Mutating a minibinder against a fructosamine kinase family protein

The target is a fructosamine kinase family protein from Verrucomicrobiota.

Target sequence: MSIYKSIEEAISKATGNLFRIVDRSPIGGGCINQAEKLEGSRDAFFLKTNRASFLPQFDNEIASLRELAETQAIRVPTPIASGTSDGKSYLVLEYIPQSRPGKRSWEILGQQLANLHRFSSPRFGWNRNNAIGATPQINTPRDNWINFYQEHRLTFQIDLAAHKGFRLANSKALLESIPLFFADYEPEASLLHGDLWSGNVSFDHHEDPFLFDPCCYYGDRETDIAFTEFFGGFDPRFYKSYNEAYPLNSGYEQRRILYNLYHCLNHYNLFGSPYDRQASAMVSDLLTAI

Starting sequence of the 94-residue minibinder: DDDDDDTKKVKVSMTVEDDGKEVELEIEVTKDGDKVTVKITADEDSEIVTVVKEGPGGVMLDVDDDPIYVLLVLDRNGILTVHKGESTKQIDLR

In silico complex, binder last:
């Protein structure tokens, strides 16, 4: 049975309506999976495919989407079906038709993200591990954010980079210095998107924002905001409205560099240079600032 | 918008290294108005087609059961950059 016949059957079962693919077209947005729009006669779906061994990561994405959706703070696509067929894995999501952002779109995103970040947990982490891109992301719960970030975020990526041949200079000194960036700041364990950059944000036909491709966990909300700035930032109206709703704390400017080092190392581990040089520069900047 | 004059197509190749192996990538970029579509192939069974938005985006090709991750970056000036390791190729879509 072809994967597309299996997908048609899975969609039809999940929706209770017969679905047949009329057209398929490629779709993007920063996703490492093969992604397609599946058009039927009256409806459409978003399809991701990958190797069969990737199915657990699709299950993790479903769990993240459900965690975010439960808050009702910001729209995310509804998971429809997942499975394996013909040596491949698949994930079917709600297709949300997109528009260009309108006059208030970025302001609404800032307000809605602030609302999301007010959902909290007693502990940092989550009840399951997931992935950032294709890299494992360890979410074993901890009571202490600094310990969580040191062990499950920075040390994990630093060790992976060393295994791939890049030894980050001064990494021990940086790890030992992390508490200095939190001197008068104790983060709450906020529900995060986990991979929040411009490629994972879109706007629907009502110009309202929606997020996709999450790898959620409960952590410092500043990590989500920091990553929005890693590739040139979001529209200024987003930052203004977010800060009006949920102001960032003093010291964020340095913690932003600390938090984006995780993502920089992850990009090195996936794509290679020049992220090694960027990570080295970020460590130098952090150590100079203390 | 049926006319080739309204559509830009660029085809380039690049050699990348992944886990000590050299892989030849063929990259076909089609710009049709605001829509940029990138097709990357490494062999007859390894292909990905994606629509690229402004900013970075990663893609994965499965070459002989070994994943290869390639970064695509489209800047505001219409320059698409393809990154893997020390290999970089820039494509001017203006």
């Amino acid at each position: 049975m072809s994967i597309y016949k299996s997908i048609e059957e899975a969609i039809s079962k999940a929706t209770g309506n017969l679905f047949r693919i009329v057209d398929r077209s490629p779709i993007g947005g920063g996703c490492i999976n093969q992604a397609e729009k599946l058009e039927g006669s009256r409806d459409a779906f978003f399809l991701k495919t990958n190797r069969a061994s990737f199915l657990p990561q699709f299950d993790n994405e479903i769990a993240s989407l459900r965690e975010l959706a439960e808050t009702q703070a910001i729209r995310v696509p509804t998971p429809i079906a997942s499975g394996t067929s013909d040596g491949k894995s698949y994930l079917v999501l709600e297709y949300i038709p997109q528009s260009r952002p309108g006059k208030r779109s970025w302001e609404i995103l800032g307000q809605q993200l602030a609302n999301l970040h007010r959902f909290s947990s007693p502990r940092f982490g989550w009840n399951r591990n997931n992935a950032i891109g294709a890299t494992p992301q360890i979410n074993t719960p901890r009571d202490n954010w600094i310990n969580f970030y040191q062990e499950h975020r920075l040390t994990f990526q630093i060790d992976l980079a060393a295994h791939k041949g890049f030894r980050l200079a001064n990494s021990k000194a940086l790890l030992e210095s992390i508490p200095l960036f939190f001197a008068d700041y104790e983060p709450e364990a906020s529900l995060l998107h986990g991979d929040l950059w411009s490629g994972n944000v879109s706007f629907d036909h009502h110009e309202d924002p929606f997020l996709f491709d999450p790898c959620c966990y409960y952590g410092d909300r500043e990590t989500d905001i920091a990553f929005t700035e890693f590739f040139g930032g979001f529209d200024p109206r987003f930052y203004k409205s977010y800060n009006e709703a949920y102001p960032l704390n003093s010291g964020y400017e340095q913690r932003r560099i600390l938090y984006n080092l995780y993502h920089c190392l992850n990009h090195y581990n996936l794509f290679g240079s020049p992220y090694d040089r960027q990570a080295s520069a970020m460590v130098s900047d952090l150590l100079t600032a203390i | 918008d049926d006319d080739d004059d309204d559509t830009k197509k660029v085809k380039v190749s690049m050699t990348v290294e992944d886990d000590g192996k050299e892989v030849e990538l063929e990259i076909e970029v089609t710009k049709d108005g605001d829509k940029v579509t990138v097709k990357i192939t490494a062999d007859e069974d390894s292909e990905i087609v994606t629509v690229v938005k402004e900013g970075p985006g990663g893609v994965m090709l499965d070459v002989d059961d070994d994943p290869i991750y390639v970064l695509l970056v489209l800047d505001r000036n219409g320059i698409l950059t393809v990154h893997k390791g020390e290999s970089t190729k820039q494509i001017d879509l203006r």

All structures and changes in binding described here are computed predictions, and none has been checked by measurement.

In comparison to the starting design, the binder carrying V70I shows a predicted gain in affinity. Position 70 lies on binder strand 6, where valine and the larger isoleucine both only graze target Phe271. Elsewhere, binder Glu86 gains a salt bridge to target Arg277, but the contacts at the mutated site do not explain the improvement. This variant becomes the running best.

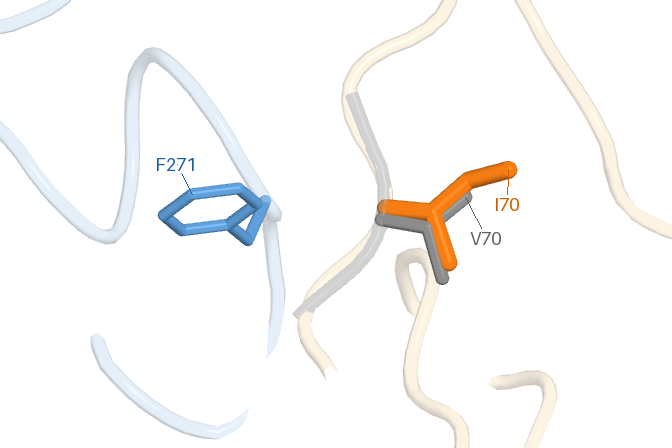
V70I beside target Phe271, with the old side chain in gray, the new one in orange and the target in blue. In every panel, a dashed line is a polar contact in that particular model; only those that persist from model to model count as bonds in the text.

Per the model, V59A probably lowers affinity. Val59, on binder strand 5, lightly touches target Cys31 and Ile32, whereas alanine makes no lasting contact. The loss may reflect that small patch of packing, or alanine's weaker preference for strands. Val59 stays.

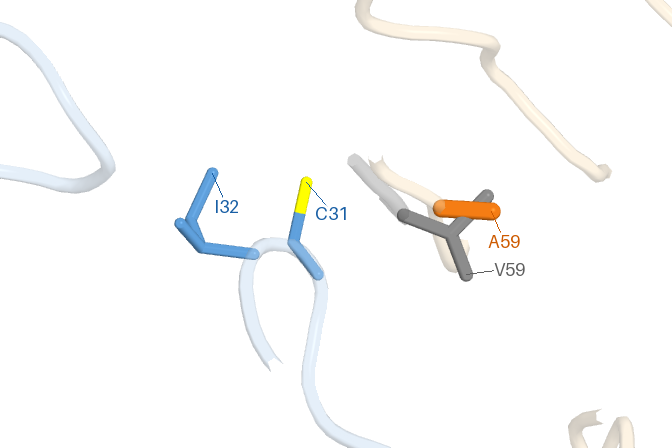
V59A with target Cys31 and Ile32.

Once E86D is in the sequence, affinity is expected to be about the same. In a binder loop, Glu86 hydrogen-bonds to target Ser273 and pairs with Arg277, while the shorter aspartate merely brushes Ser273. These polar links therefore seem to contribute little, and the mutation is not kept.

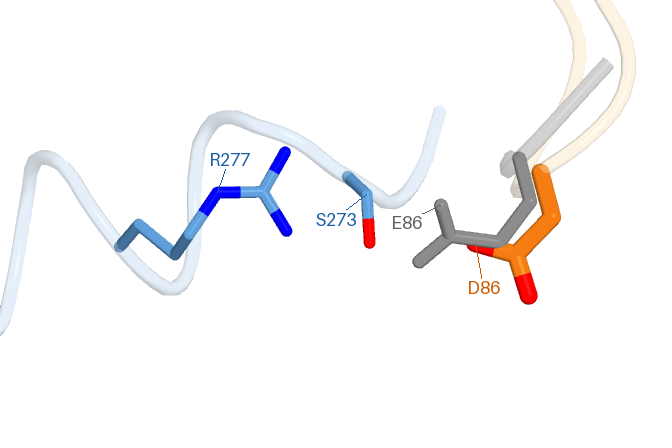
E86D with target Ser273 and Arg277.

G58Q may render the binder less potent than the running best, according to the prediction. Gly58, on binder strand 5, lies lightly against target Gly30, Cys31, Ile32 and Phe271. Glutamine adds a hydrogen bond to target His267 and packs against Phe271, but binder Val51 loses its backbone hydrogen bond to target Gly29. A side chain here plausibly disturbs the close approach to this glycine-rich target loop, so Gly58 remains.

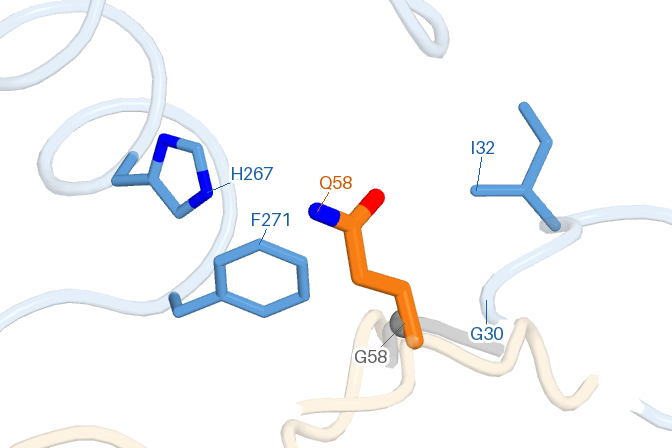
G58Q with target Gly30, Ile32, His267 and Phe271.

The M60Q variant looks, as modelled, like a better binder than the running best. Met60, on binder strand 5, shares a backbone hydrogen bond with target Ile32. Glutamine preserves that bond, packs against Ile32 and hydrogen-bonds to target Asn50. Its similar reach and amide tip appear to suit a site with both nonpolar and polar partners. M60Q is carried forward.

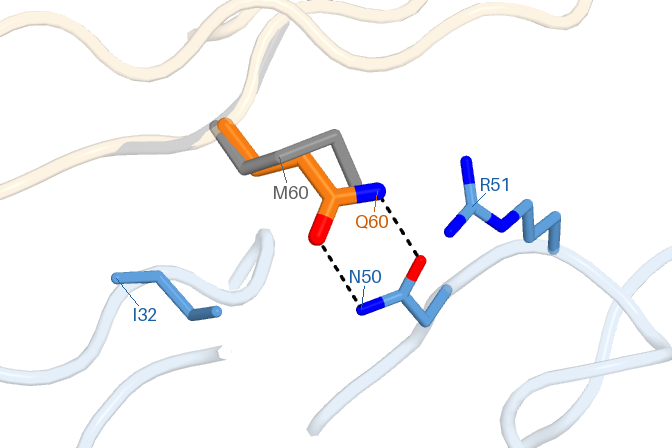
M60Q with target Ile32, Asn50 and Arg51.

With E86G, the binder is computed to bind about as strongly as the running best. Glycine gives up the loop's hydrogen bond to target Ser273 and makes no stable contact in its place, again suggesting that this side chain is dispensable. With nothing gained, Glu86 is retained.

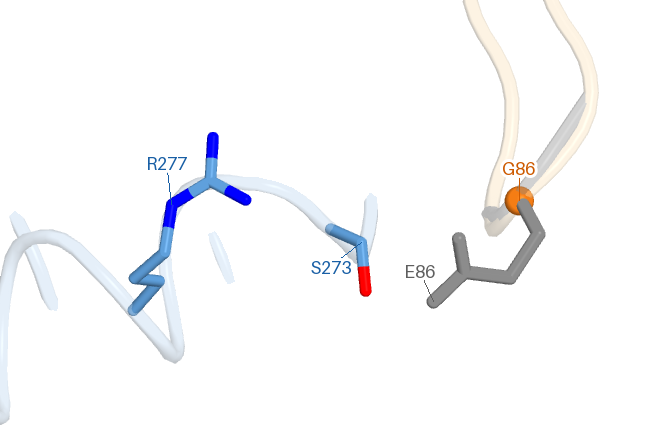
E86G with target Ser273 and Arg277.

Compared with the running best, the binder carrying Q60V shows a large predicted loss of affinity. Valine only skims target Ile32 and Asn50, losing the hydrogen bonds to both, and binder Val49 loses its backbone hydrogen bond to target Gln34. A short, branched side chain apparently cannot span this site as methionine or glutamine can. Gln60 stays.

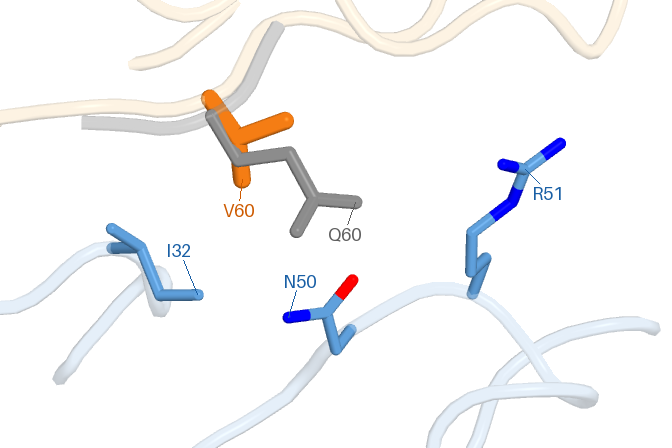
Q60V with target Ile32, Asn50 and Arg51.

According to the model, V51F probably lowers affinity sharply. Val51, on binder strand 4, rests against target Pro26 and Ile27 and shares a backbone hydrogen bond with Gly29. The variant cannot be placed reliably on the target, so its contacts are unknown, although the ring may simply be too bulky. The mutation is dropped.

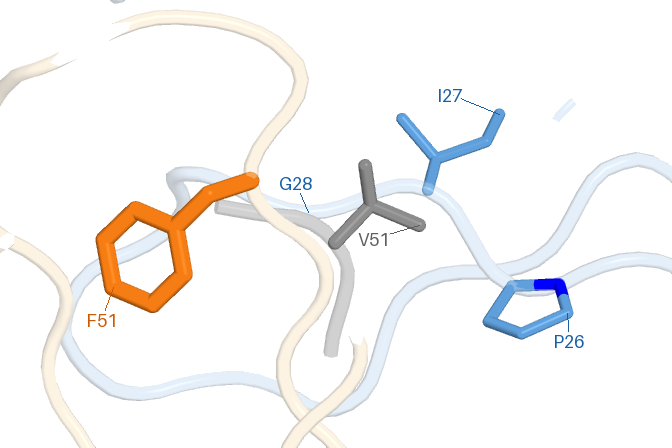
V51F with target Pro26, Ile27 and Gly28.

Once L71V is introduced, predicted affinity is much lower. Leu71, on binder strand 6, packs against Phe271 and Tyr275, two aromatic residues in helical parts of the target. The shorter valine reaches only Phe271. Binder Asp62 gains contact with target Arg51, but losing Tyr275 seems to matter more, and the variant is set aside.

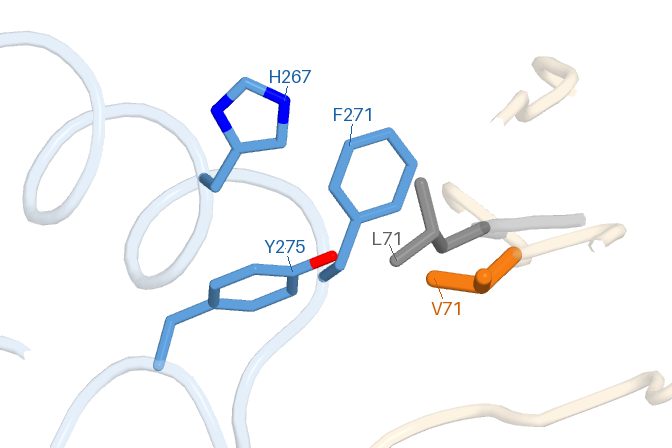
L71V with target His267, Phe271 and Tyr275.

L71E may, by the calculation, make the binder more potent than the running best. Glutamate keeps leucine's packing against both target rings and adds a hydrogen bond to Tyr275. Its methylene groups probably supply the reach that valine lacks, while its carboxylate suits the tyrosine hydroxyl. Binder Asp65 also gains a backbone hydrogen bond to target Arg51, and binder His83 settles against target Phe271. L71E joins the running best.

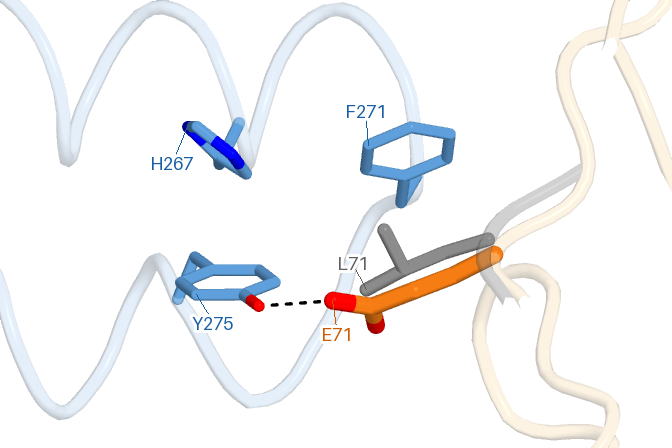
L71E with target His267, Phe271 and Tyr275.

The D62N variant looks neither better nor worse than the running best in the prediction. Asp62, on binder strand 5, has only glancing contact with target Asn50 and Arg51, whereas asparagine hydrogen-bonds to the former and packs against the latter. Binder His83 gains a hydrogen bond to the backbone of target Phe271, but binder Tyr69, Lys84 and Glu86 lose contacts with target Ile32, Phe271 and Ser273, respectively. The gains and losses may cancel, and Asp62 is kept.

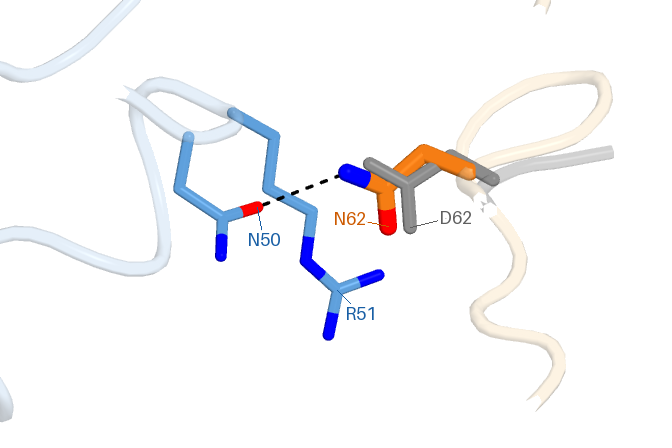
D62N with target Asn50 and Arg51.

V51F is evaluated again, now alongside Glu71, and this binder is predicted to bind far more weakly than the running best. Phenylalanine leaves valine's place against target Pro26 and Ile27 and just grazes Gly29 and Gly30. Binder Ile48 loses its packing against target Gln34, and binder Val49 loses its contacts with target Pro26 and Gln34. The large ring seems to pry strand 4 away, so Val51 stays.

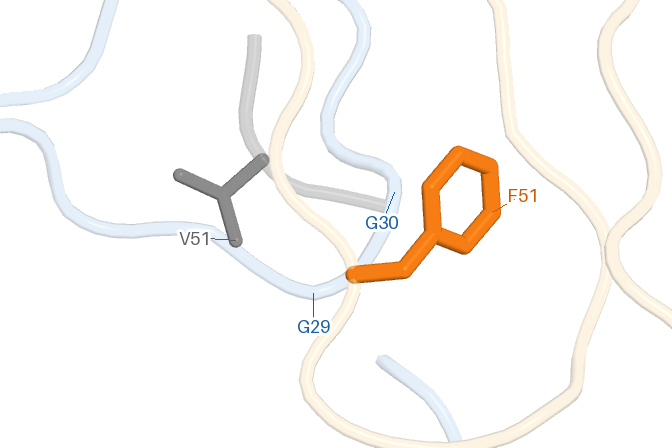
V51F with target Gly29 and Gly30, the old binder laid onto the new pose.

Relative to the running best, the binder carrying P56L shows a loss of computed affinity. Pro56, in a binder loop, lies against target Trp197 and Phe231, while leucine keeps only Phe231. Proline often stacks well on aromatic rings and also stiffens loops, and either property could matter here. Pro56 is retained.

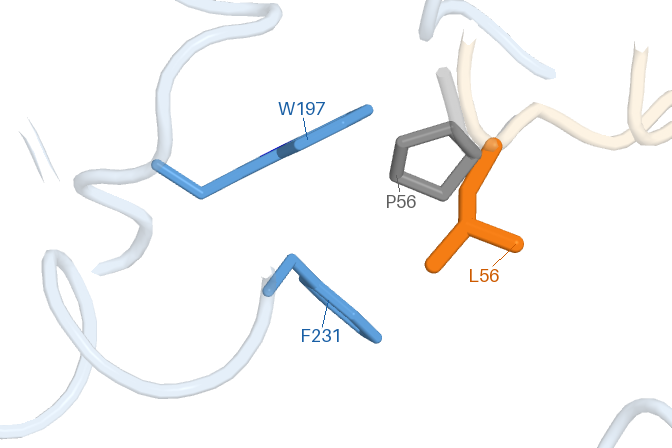
P56L with target Trp197 and Phe231.

Per the model, I48H probably does not alter affinity appreciably. Ile48, on binder strand 4, packs against target Gln34, and histidine does the same while also reaching Asn33. This polar patch seems to accept either side chain, and the running best is unchanged.

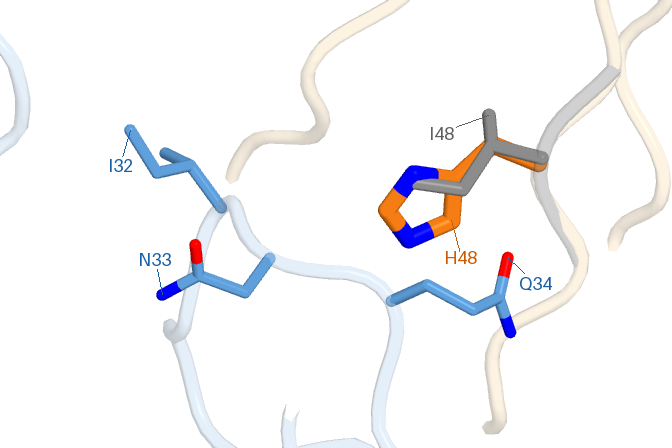
I48H with target Ile32, Asn33 and Gln34.

Once Y69R is in the sequence, affinity is expected to be far lower. Tyr69, on binder strand 6, nestles among target Ile32, Ala134, Leu270 and Phe271. Arginine loses Ile32 and brings a positive charge close to target Arg51. Binder Val49 also loses its backbone hydrogen bond to target Gln34, and binder Lys84 its packing against target Phe271. Repulsion and a poorer fit to this nonpolar patch are likely causes, and Tyr69 stays.

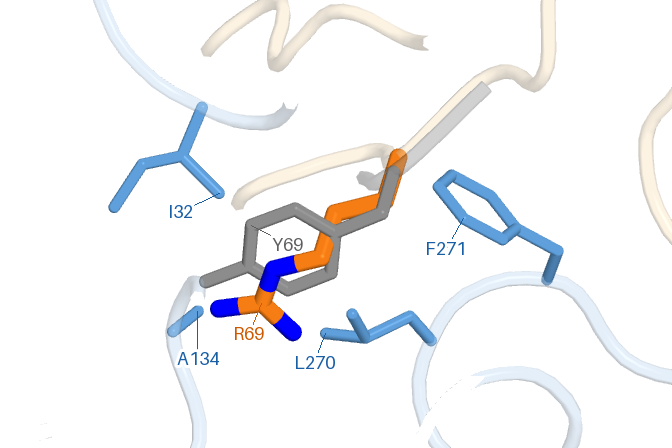
Y69R with target Ile32, Ala134, Leu270 and Phe271.

The best design overall is M60Q/V70I/L71E, which has a confidently modelled interface and is predicted to bind far better than the starting design.

Final sequence: DDDDDDTKKVKVSMTVEDDGKEVELEIEVTKDGDKVTVKITADEDSEIVTVVKEGPGGVQLDVDDDPIYIELVLDRNGILTVHKGESTKQIDLR

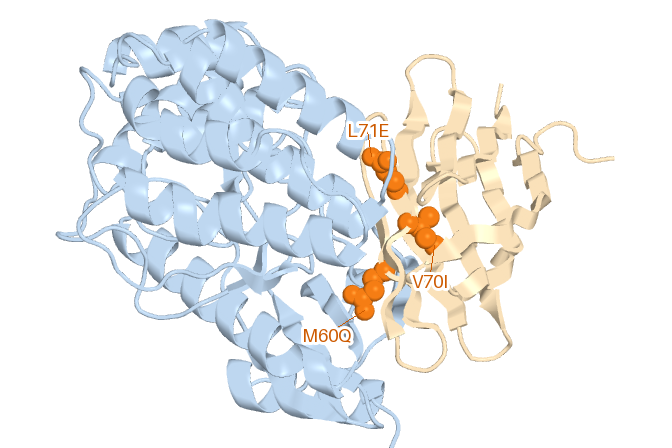
The final complex, with the target in pale blue, the binder in pale orange and the side chains changed by M60Q/V70I/L71E as orange spheres.

Against this target, the predictions favor a binder that covers the nonpolar surface around target Ile32 and Phe271 and adds hydrogen bonds without giving up packing. On the binder, that means aromatic Tyr69 together with long, polar-tipped side chains at positions 60 and 71: glutamine to reach target Asn50 and glutamate to reach target Tyr275. They also favor compact Val51 against target Pro26 and Ile27, and Pro56 against target Trp197 and Phe231. Binder Gly58 and Val59 are preferred beside the target's glycine-rich loop, as is isoleucine at binder position 70, for less evident reasons.

Binder positions 48, 62 and 86 tolerate the substitutions tried. The predictions disfavor added bulk at 51 or 58, shorter side chains at 59, 60 or 71, leucine at 56, and a positive charge at 69. A new contact appears most useful when the neighboring packing and backbone hydrogen bonds survive.